Client: The target is a DUF1905 domain-containing protein from Bacteroidota: MATKAIEFSAVIQKNGELNAAFIEFPFSAEELFGKKGQIKIRAVLDTAVEYRGSLVKMRSDCHILGLPQEIRKQLGKTFGDEVIVSLIEDKEERTVNIAEDIAKVFNENPEAKKLFEKMSYTHKKEYIRWIEEAKKPETRESRKSKMINMILDGKKGK

The starting design is a 90-residue minibinder: SRPITEEELKHLALFVLSEHNVEKIENALEVIARQMPYIVSNPKLKAIFEEFLELFDEVYEDYEENMPEKDAKKVKKKYDKLKKLYEELQ

Backbone model:
């Protein structure tokens, strides 16, 4: 089934004393997406300007979408202007490429594998990059073992 | 300097979470760092800051998509220092 876009208009707001812009998401993102924190989205602004970002929320406030300066330049708009928004949830998962030897270590350590799979893309990438940066094979082997132990000890990245 | 208010901290945190300019993000993180003694001593400010920490981990991927990797690493490094400062003052 095609994902139905969520459409609304919003006023570009200025973030206090900083020269930064955002718009408010006027619906319950929890009700629409089933998530309380960050929701990754793809948007088309004013029917022409594409933007990938995140809806974010801090306690009792609504979700917001930040509008970087480059996006505002493309829109030809600034604080106080209205923008027409069409957005969908961006369900494209960012994955970390796992070399075969690293995958084998995870398969041999299923508890660590489960914990690793729950990690954010950023935390996963930190571990994998750290292993891949090893120049000597013995260092690579050591880092693979250390990674497993760190994951089991509850560490979320290198 | 003057203690940050709840509203000011919330705005500053939302700015970091929604901004993609490395210099602006780093400046905002520095402001938060200077306010850390007030943040750790006020339960309402602590709650806002801890929510910011959780959300930062979720949005870091947006930095990597919308700025050079070198700049995203600069933001991450400054964020890690800020998180460590918070932990040290507890």
């Amino acid at each position: 089934m095609a994902t139905k876009a969520i459409e609304f208009s919003a006023v570009i707001q200025k973030n206090g004393e900083l020269n930064a812009a955002f718009i408010e998401f006027p619906f319950s993102a929890e009700e629409l997406f089933g998530k309380k924190g960050q929701i990754k989205i793809r948007a088309v602004l004013d029917t022409a300007v594409e933007y990938r970002g995140s809806l974010v929320k801090m306690r009792s406030d609504c979700h917001i979408l930040g509008l970087p300066q480059e996006i505002r330049k493309q829109l030809g708009k600034t604080f106080g202007d209205e923008v027409i928004v069409s957005l969908i949830e961006d369900k494209e998962e960012r994955t970390v490429n796992i070399a075969e030897d690293i995958a084998k270590v995870f398969n041999e350590n299923p508890e660590a594998k489960k914990l690793f799979e729950k990690m954010s893309y950023t935390h996963k990438k930190e571990y994998i990059r750290w292993i891949e940066e090893a120049k000597k094979p013995e260092t690579r082997e050591s880092r693979k073992s250390k990674m497993i132990n760190m994951i089991l000890d509850g560490k979320k990245g290198k | 300097s003057r203690p940050i208010t709840e509203e000011e901290l919330k705005h500053l945190a939302l700015f970091v979470l929604s901004e993609h300019n490395v210099e602006k993000i780093e400046n905002a993180l520095e402001v938060i760092a200077r306010q850390m003694p007030y943040i750790v001593s006020n339960p309402k400010l602590k709650a806002i800051f801890e929510e910011f920490l959780e959300l930062f981990d979720e949005v870091y991927e947006d930095y990597e998509e919308n700025m050079p990797e070198k700049d995203a690493k600069k933001v991450k490094k400054k964020y890690d220092k800020l998180k460590k400062l918070y932990e040290e003052l507890q």

How does it sit on the target?

Consultant: Mainly through two helices. On helix 1, L14 lies against target M58 and I64, and F15 against target L18 and A20. On helix 3, an acidic cluster pairs with the target's K40, R94 and K125. All structures and outcomes here are computed, not measured experimentally. Each candidate is built on the incumbent, the best design so far, and compared with it.

Client: What does E69Q do in helix 4?

Consultant: Binder E69 forms a salt bridge with target R129. The replacement is predicted to be neutral, so the starting design stays. Glutamine only grazes R129, while binder E61 gains a salt bridge to target R94. The original charge pair seems dispensable.

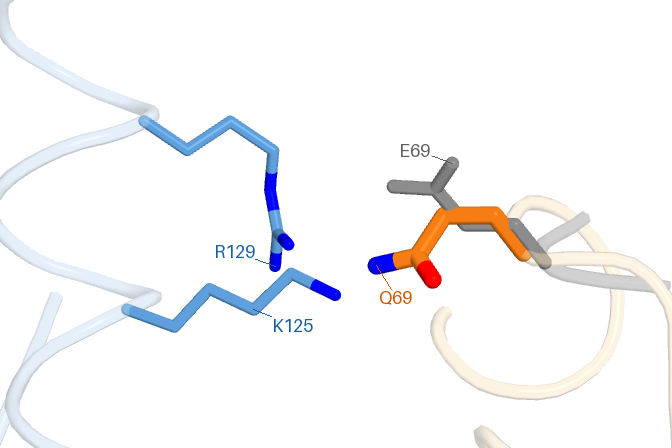
E69Q beside target K125 and R129, with the old side chain gray, the new one orange and target residues blue. Each close-up shows one of several predicted models, with close polar atoms joined by dashes; only those that persist from model to model count as bonds in the text.

Client: And K10Y, in helix 1?

Consultant: Binder K10 rests on target M58 and pairs with target D61. The candidate ranks higher and becomes the incumbent. Tyrosine gives up the salt bridge but lies against both M58 and R59 of the target, and binder H11 gains a hydrogen bond to target N15. A broad ring probably covers those long side chains better than lysine does.

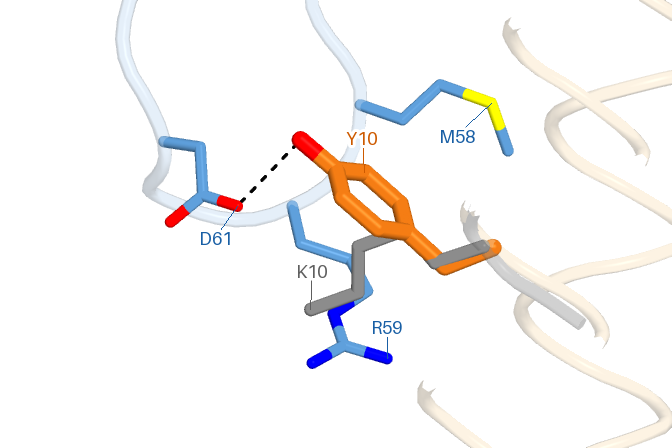
K10Y with target M58, R59 and D61.

Client: What about K24Q/E58G?

Consultant: K24, in helix 2, hydrogen-bonds to target N19 and Q69 but sits near the positive target R72. The backbone of E58, in helix 3, bonds to target Q38. Together the replacements come out ahead in the prediction, and both are kept. Q24 only brushes Q69, and G58 retains the backbone bond. Relief of charge repulsion may contribute, but neither replacement is assessed alone.

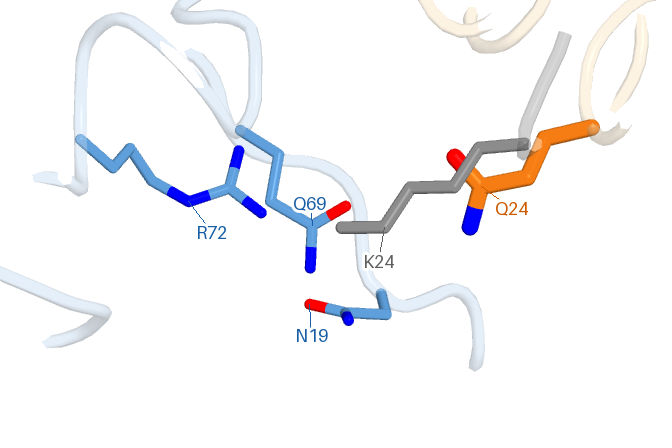
K24Q with target N19, Q69 and R72.

Client: How does L14V/D62L fare?

Consultant: Binder L14 touches target I64, while D62 in helix 3 forms a salt bridge with target K40 and hydrogen-bonds to target S54. This is a poorer predicted binder and is set aside. Valine still reaches I64, but L62 lies against target G53 and S54 without the polar links. Their loss is a plausible cause, though the smaller valine may share the blame.

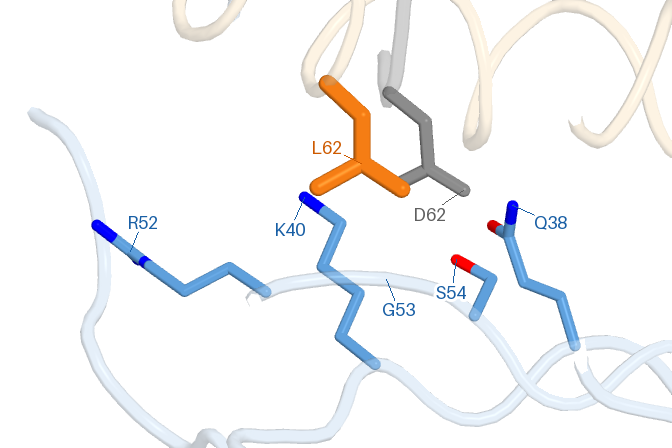
D62L with target Q38, K40, R52, G53 and S54.

Client: What happens with H20F, in the loop after helix 1?

Consultant: Binder H20 nestles against target Y51 and P68. The prediction is essentially unchanged, and histidine stays. Phenylalanine meets the same residues, suggesting that either ring can fill this space.

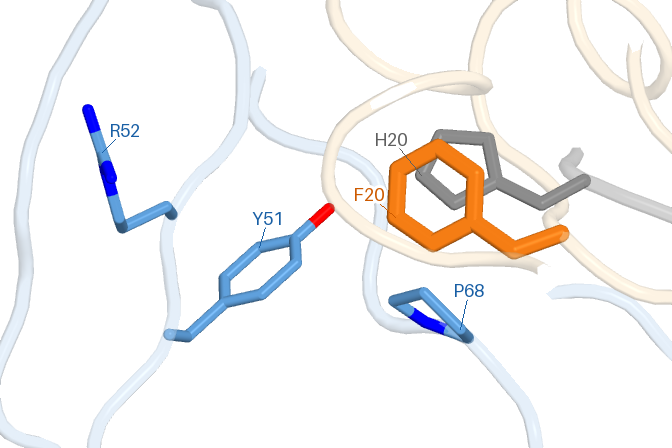
H20F with target Y51, R52 and P68.

Client: And L14I?

Consultant: In the incumbent, L14 contacts target I64. The candidate ranks about level, so leucine remains. Isoleucine reaches target M58 as well as I64, but binder L17 loses its own contact with M58. The packing seems to be redistributed with little net gain.

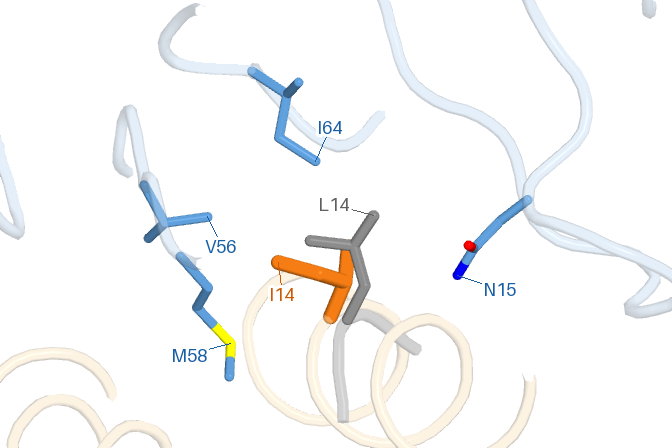
L14I with target N15, V56, M58 and I64.

Client: What does E7Y do, earlier in helix 1?

Consultant: Binder E7 has no consistent partner on the target. The replacement is predicted to be neutral and is not kept. Tyrosine merely skims target G16, so this position probably lies too far out to matter much.

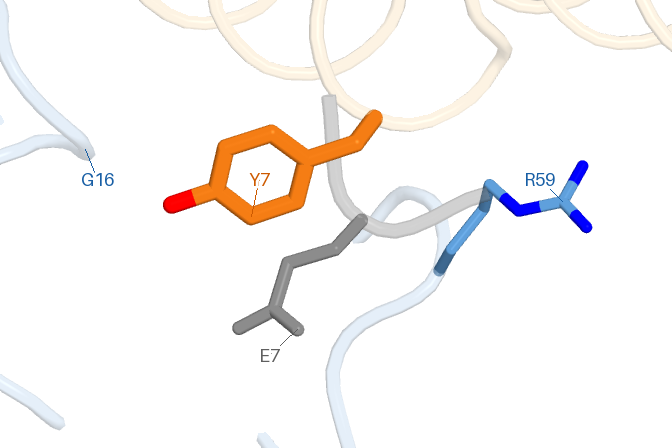
E7Y with target G16 and R59.

Client: How about S18T, at the end of that helix?

Consultant: Binder S18 makes only glancing contact with target G66 and P68. This candidate is a far better predicted binder and takes over as the incumbent. Threonine settles against G66, and the neighbouring binder E19 gains a salt bridge to target R72. The added methyl group probably fills space over the glycine, which has no side chain, and may help position the binder's adjoining loop.

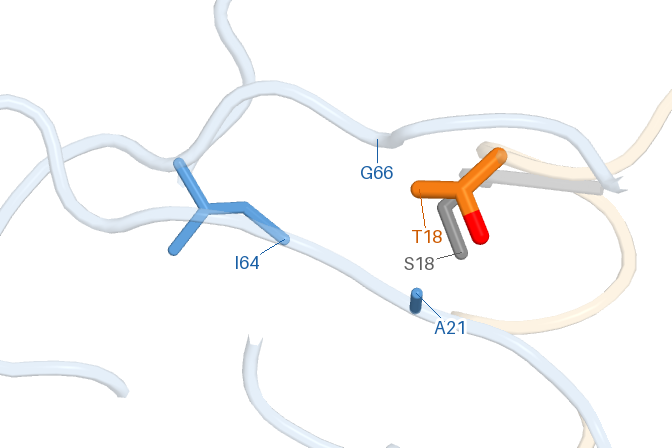
S18T with target A21, I64 and G66.

Client: What comes of K73A, in helix 4?

Consultant: Binder K73 lightly brushes target E133. The ranking hardly moves, and lysine is retained. Alanine has no lasting contact with the target, which suggests that this side chain contributes little to the interface.

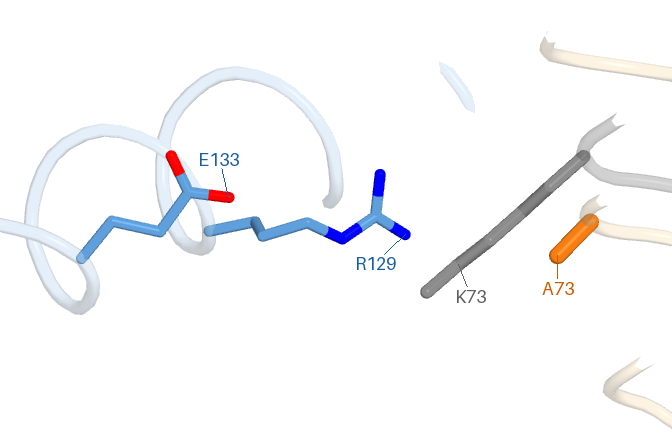
K73A with target R129 and E133.

Client: And N66W, in helix 3?

Consultant: Binder N66 hydrogen-bonds to the backbone of target R52. The replacement is predicted to be deleterious, so asparagine stays. Tryptophan keeps a bond to that backbone and adds packing on target Y51 and G53, but binder H20 loses contact with Y51, and binder E6 loses a backbone bond to target R59. The bulky ring may displace existing interactions, though the contacts don't settle the cause.

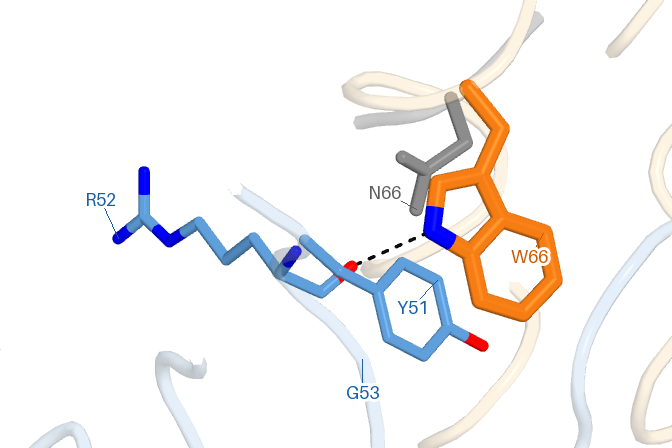
N66W with target Y51, R52 and G53.

Client: What about F15L, back in helix 1?

Consultant: Binder F15 sits against target L18 and A20. Leucine comes out ahead in the prediction and is carried forward. It touches the same residues, and binder Q24 gains a hydrogen bond to the backbone of target N19. A smaller hydrophobic side chain may let this target loop fit more comfortably against the binder.

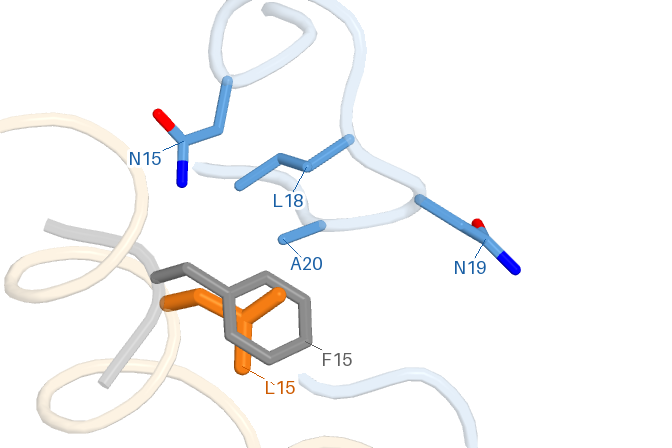
F15L with target N15, L18, N19 and A20.

Client: How does E19T fare in the following loop?

Consultant: Binder E19 lies against target A20 and P68, hydrogen-bonds to the backbone of target Q69 and pairs with target R72. The candidate ranks far lower and is dropped. Threonine holds no stable contact with the target, and binder Q24 loses its bond to Q69. The short, uncharged side chain apparently can neither span the gap nor satisfy the arginine.

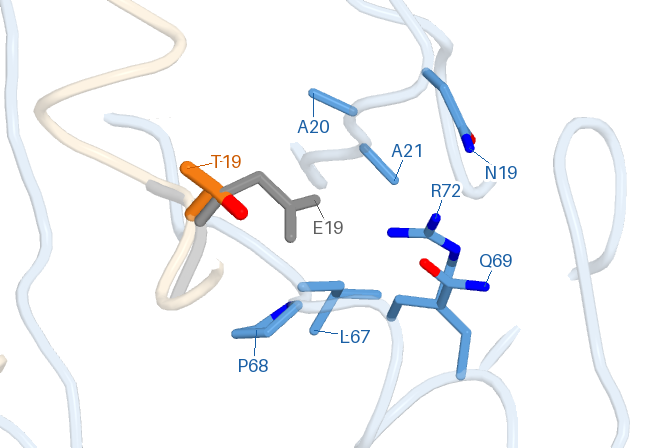
E19T with target residues including A20, P68, Q69 and R72.

Client: What does T18S do on the current incumbent?

Consultant: Binder T18 rests on target G66. The return to serine comes out behind in the prediction, so threonine stays. Serine only skirts target A21, G66, L67 and P68. This agrees with the earlier comparison and supports the idea that the methyl group makes the fit snug.

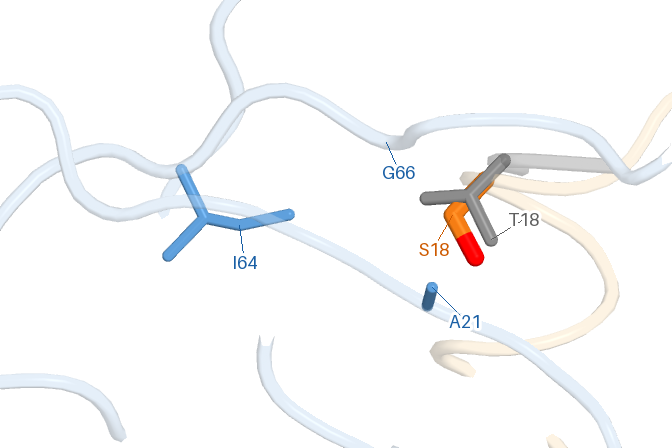
T18S with target A21, I64 and G66.

Client: And Y10E/E19D?

Consultant: Binder Y10 covers target M58 and R59 and bonds to the M58 backbone, while binder E19 engages target A20, P68, Q69 and R72. The pair gives a poorer predicted binder, and neither is kept. E10 touches R59 and bonds to its backbone but leaves M58. D19 loses the salt bridge and makes only faint contacts. Aspartate may be too short despite its charge, but its effect cannot be separated from the loss of the tyrosine.

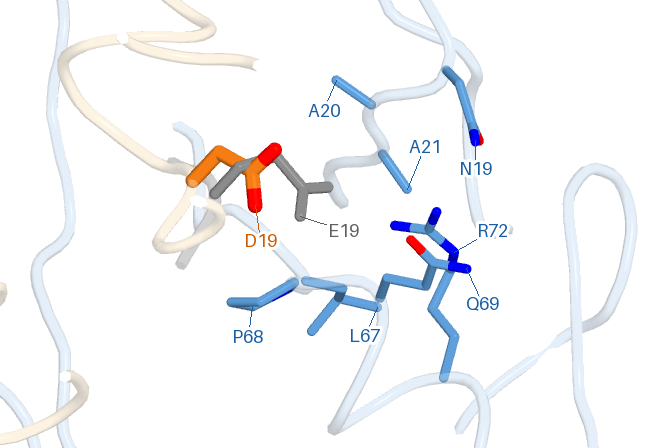
E19D with target residues including N19, P68, Q69 and R72.

Client: What happens with E6V/I48L?

Consultant: E6, in helix 1, forms a salt bridge with target R59, and I48, in helix 3, leans on the same arginine. The combination is predicted to be neutral, leaving the incumbent in place. Valine scarcely reaches R59, while leucine contacts target M58 and R59. Extra packing may offset the lost charge pair, or neither may matter much.

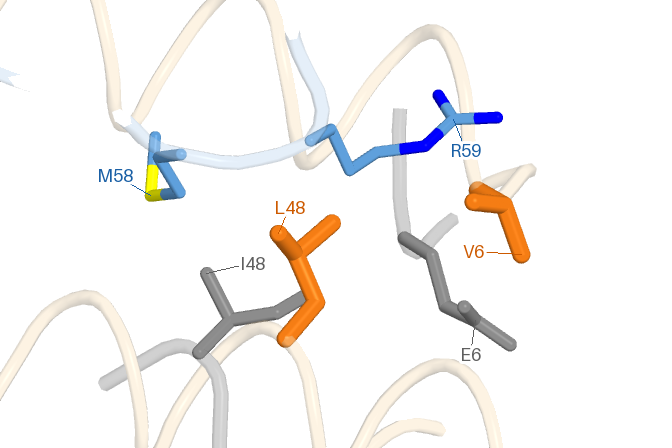
E6V/I48L with target M58 and R59.

Client: How about L55Y, in helix 3?

Consultant: Binder L55 lies against target G37 and Q38. The candidate ranks alongside the incumbent, so leucine stays. Tyrosine keeps those contacts, extends to target V56, K57 and M58, and hydrogen-bonds to the K57 backbone. The contacts don't explain why this wider footprint brings no predicted gain.

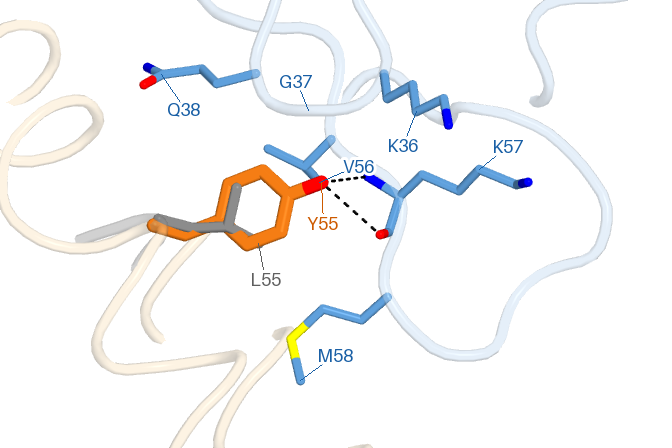
L55Y with target K36, G37, Q38, V56, K57 and M58.

Client: Which design is best overall?

Consultant: The one carrying K10Y/F15L/S18T/K24Q/E58G. It is a far better predicted binder than the start, and its interface is modelled with confidence. Its sequence is: SRPITEEELYHLALLVLTEHNVEQIENALEVIARQMPYIVSNPKLKAIFEEFLELFDGVYEDYEENMPEKDAKKVKKKYDKLKKLYEELQ

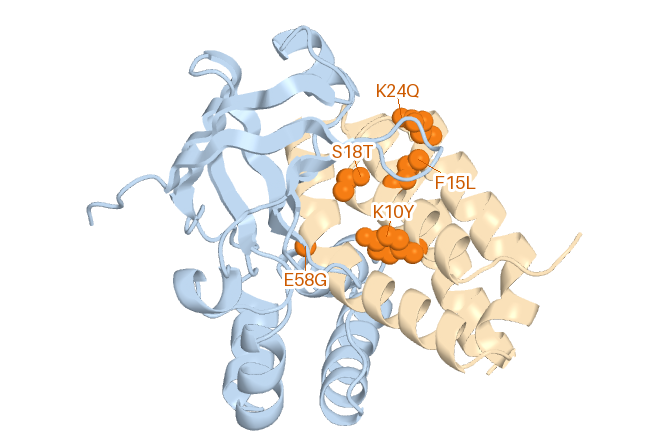
The final complex, with the target pale blue, the binder pale orange and side chains that differ from the start as orange spheres.

Client: So what does this target want from a binder?

Consultant: The clearest preferences lie where helix 1 meets its loop. The predictions favor threonine at binder position 18, against target G66, and glutamate at 19, with the length and charge to reach target R72. Along helix 1 they favor tyrosine at 10 over target M58 and R59, leucine or isoleucine at 14 against target I64, and leucine over phenylalanine at 15. Histidine and phenylalanine serve about equally at 20.

On helix 3, they favor asparagine over tryptophan at 66, beside the target's R52 backbone. The binder's acidic E61, D62 and E65 complement the target's K40, R52 and R94, although the case for keeping D62 rests on a paired replacement, as does the case for binder Q24 and G58.

The predictions argue against serine at binder position 18, a short side chain at 19 and, less certainly, a nonpolar one at 62. The replacements at 7, 69 and 73 change little. Nor do they reward size for its own sake: the large aromatic residues at 55 and 66 touch more of the target without ranking any higher.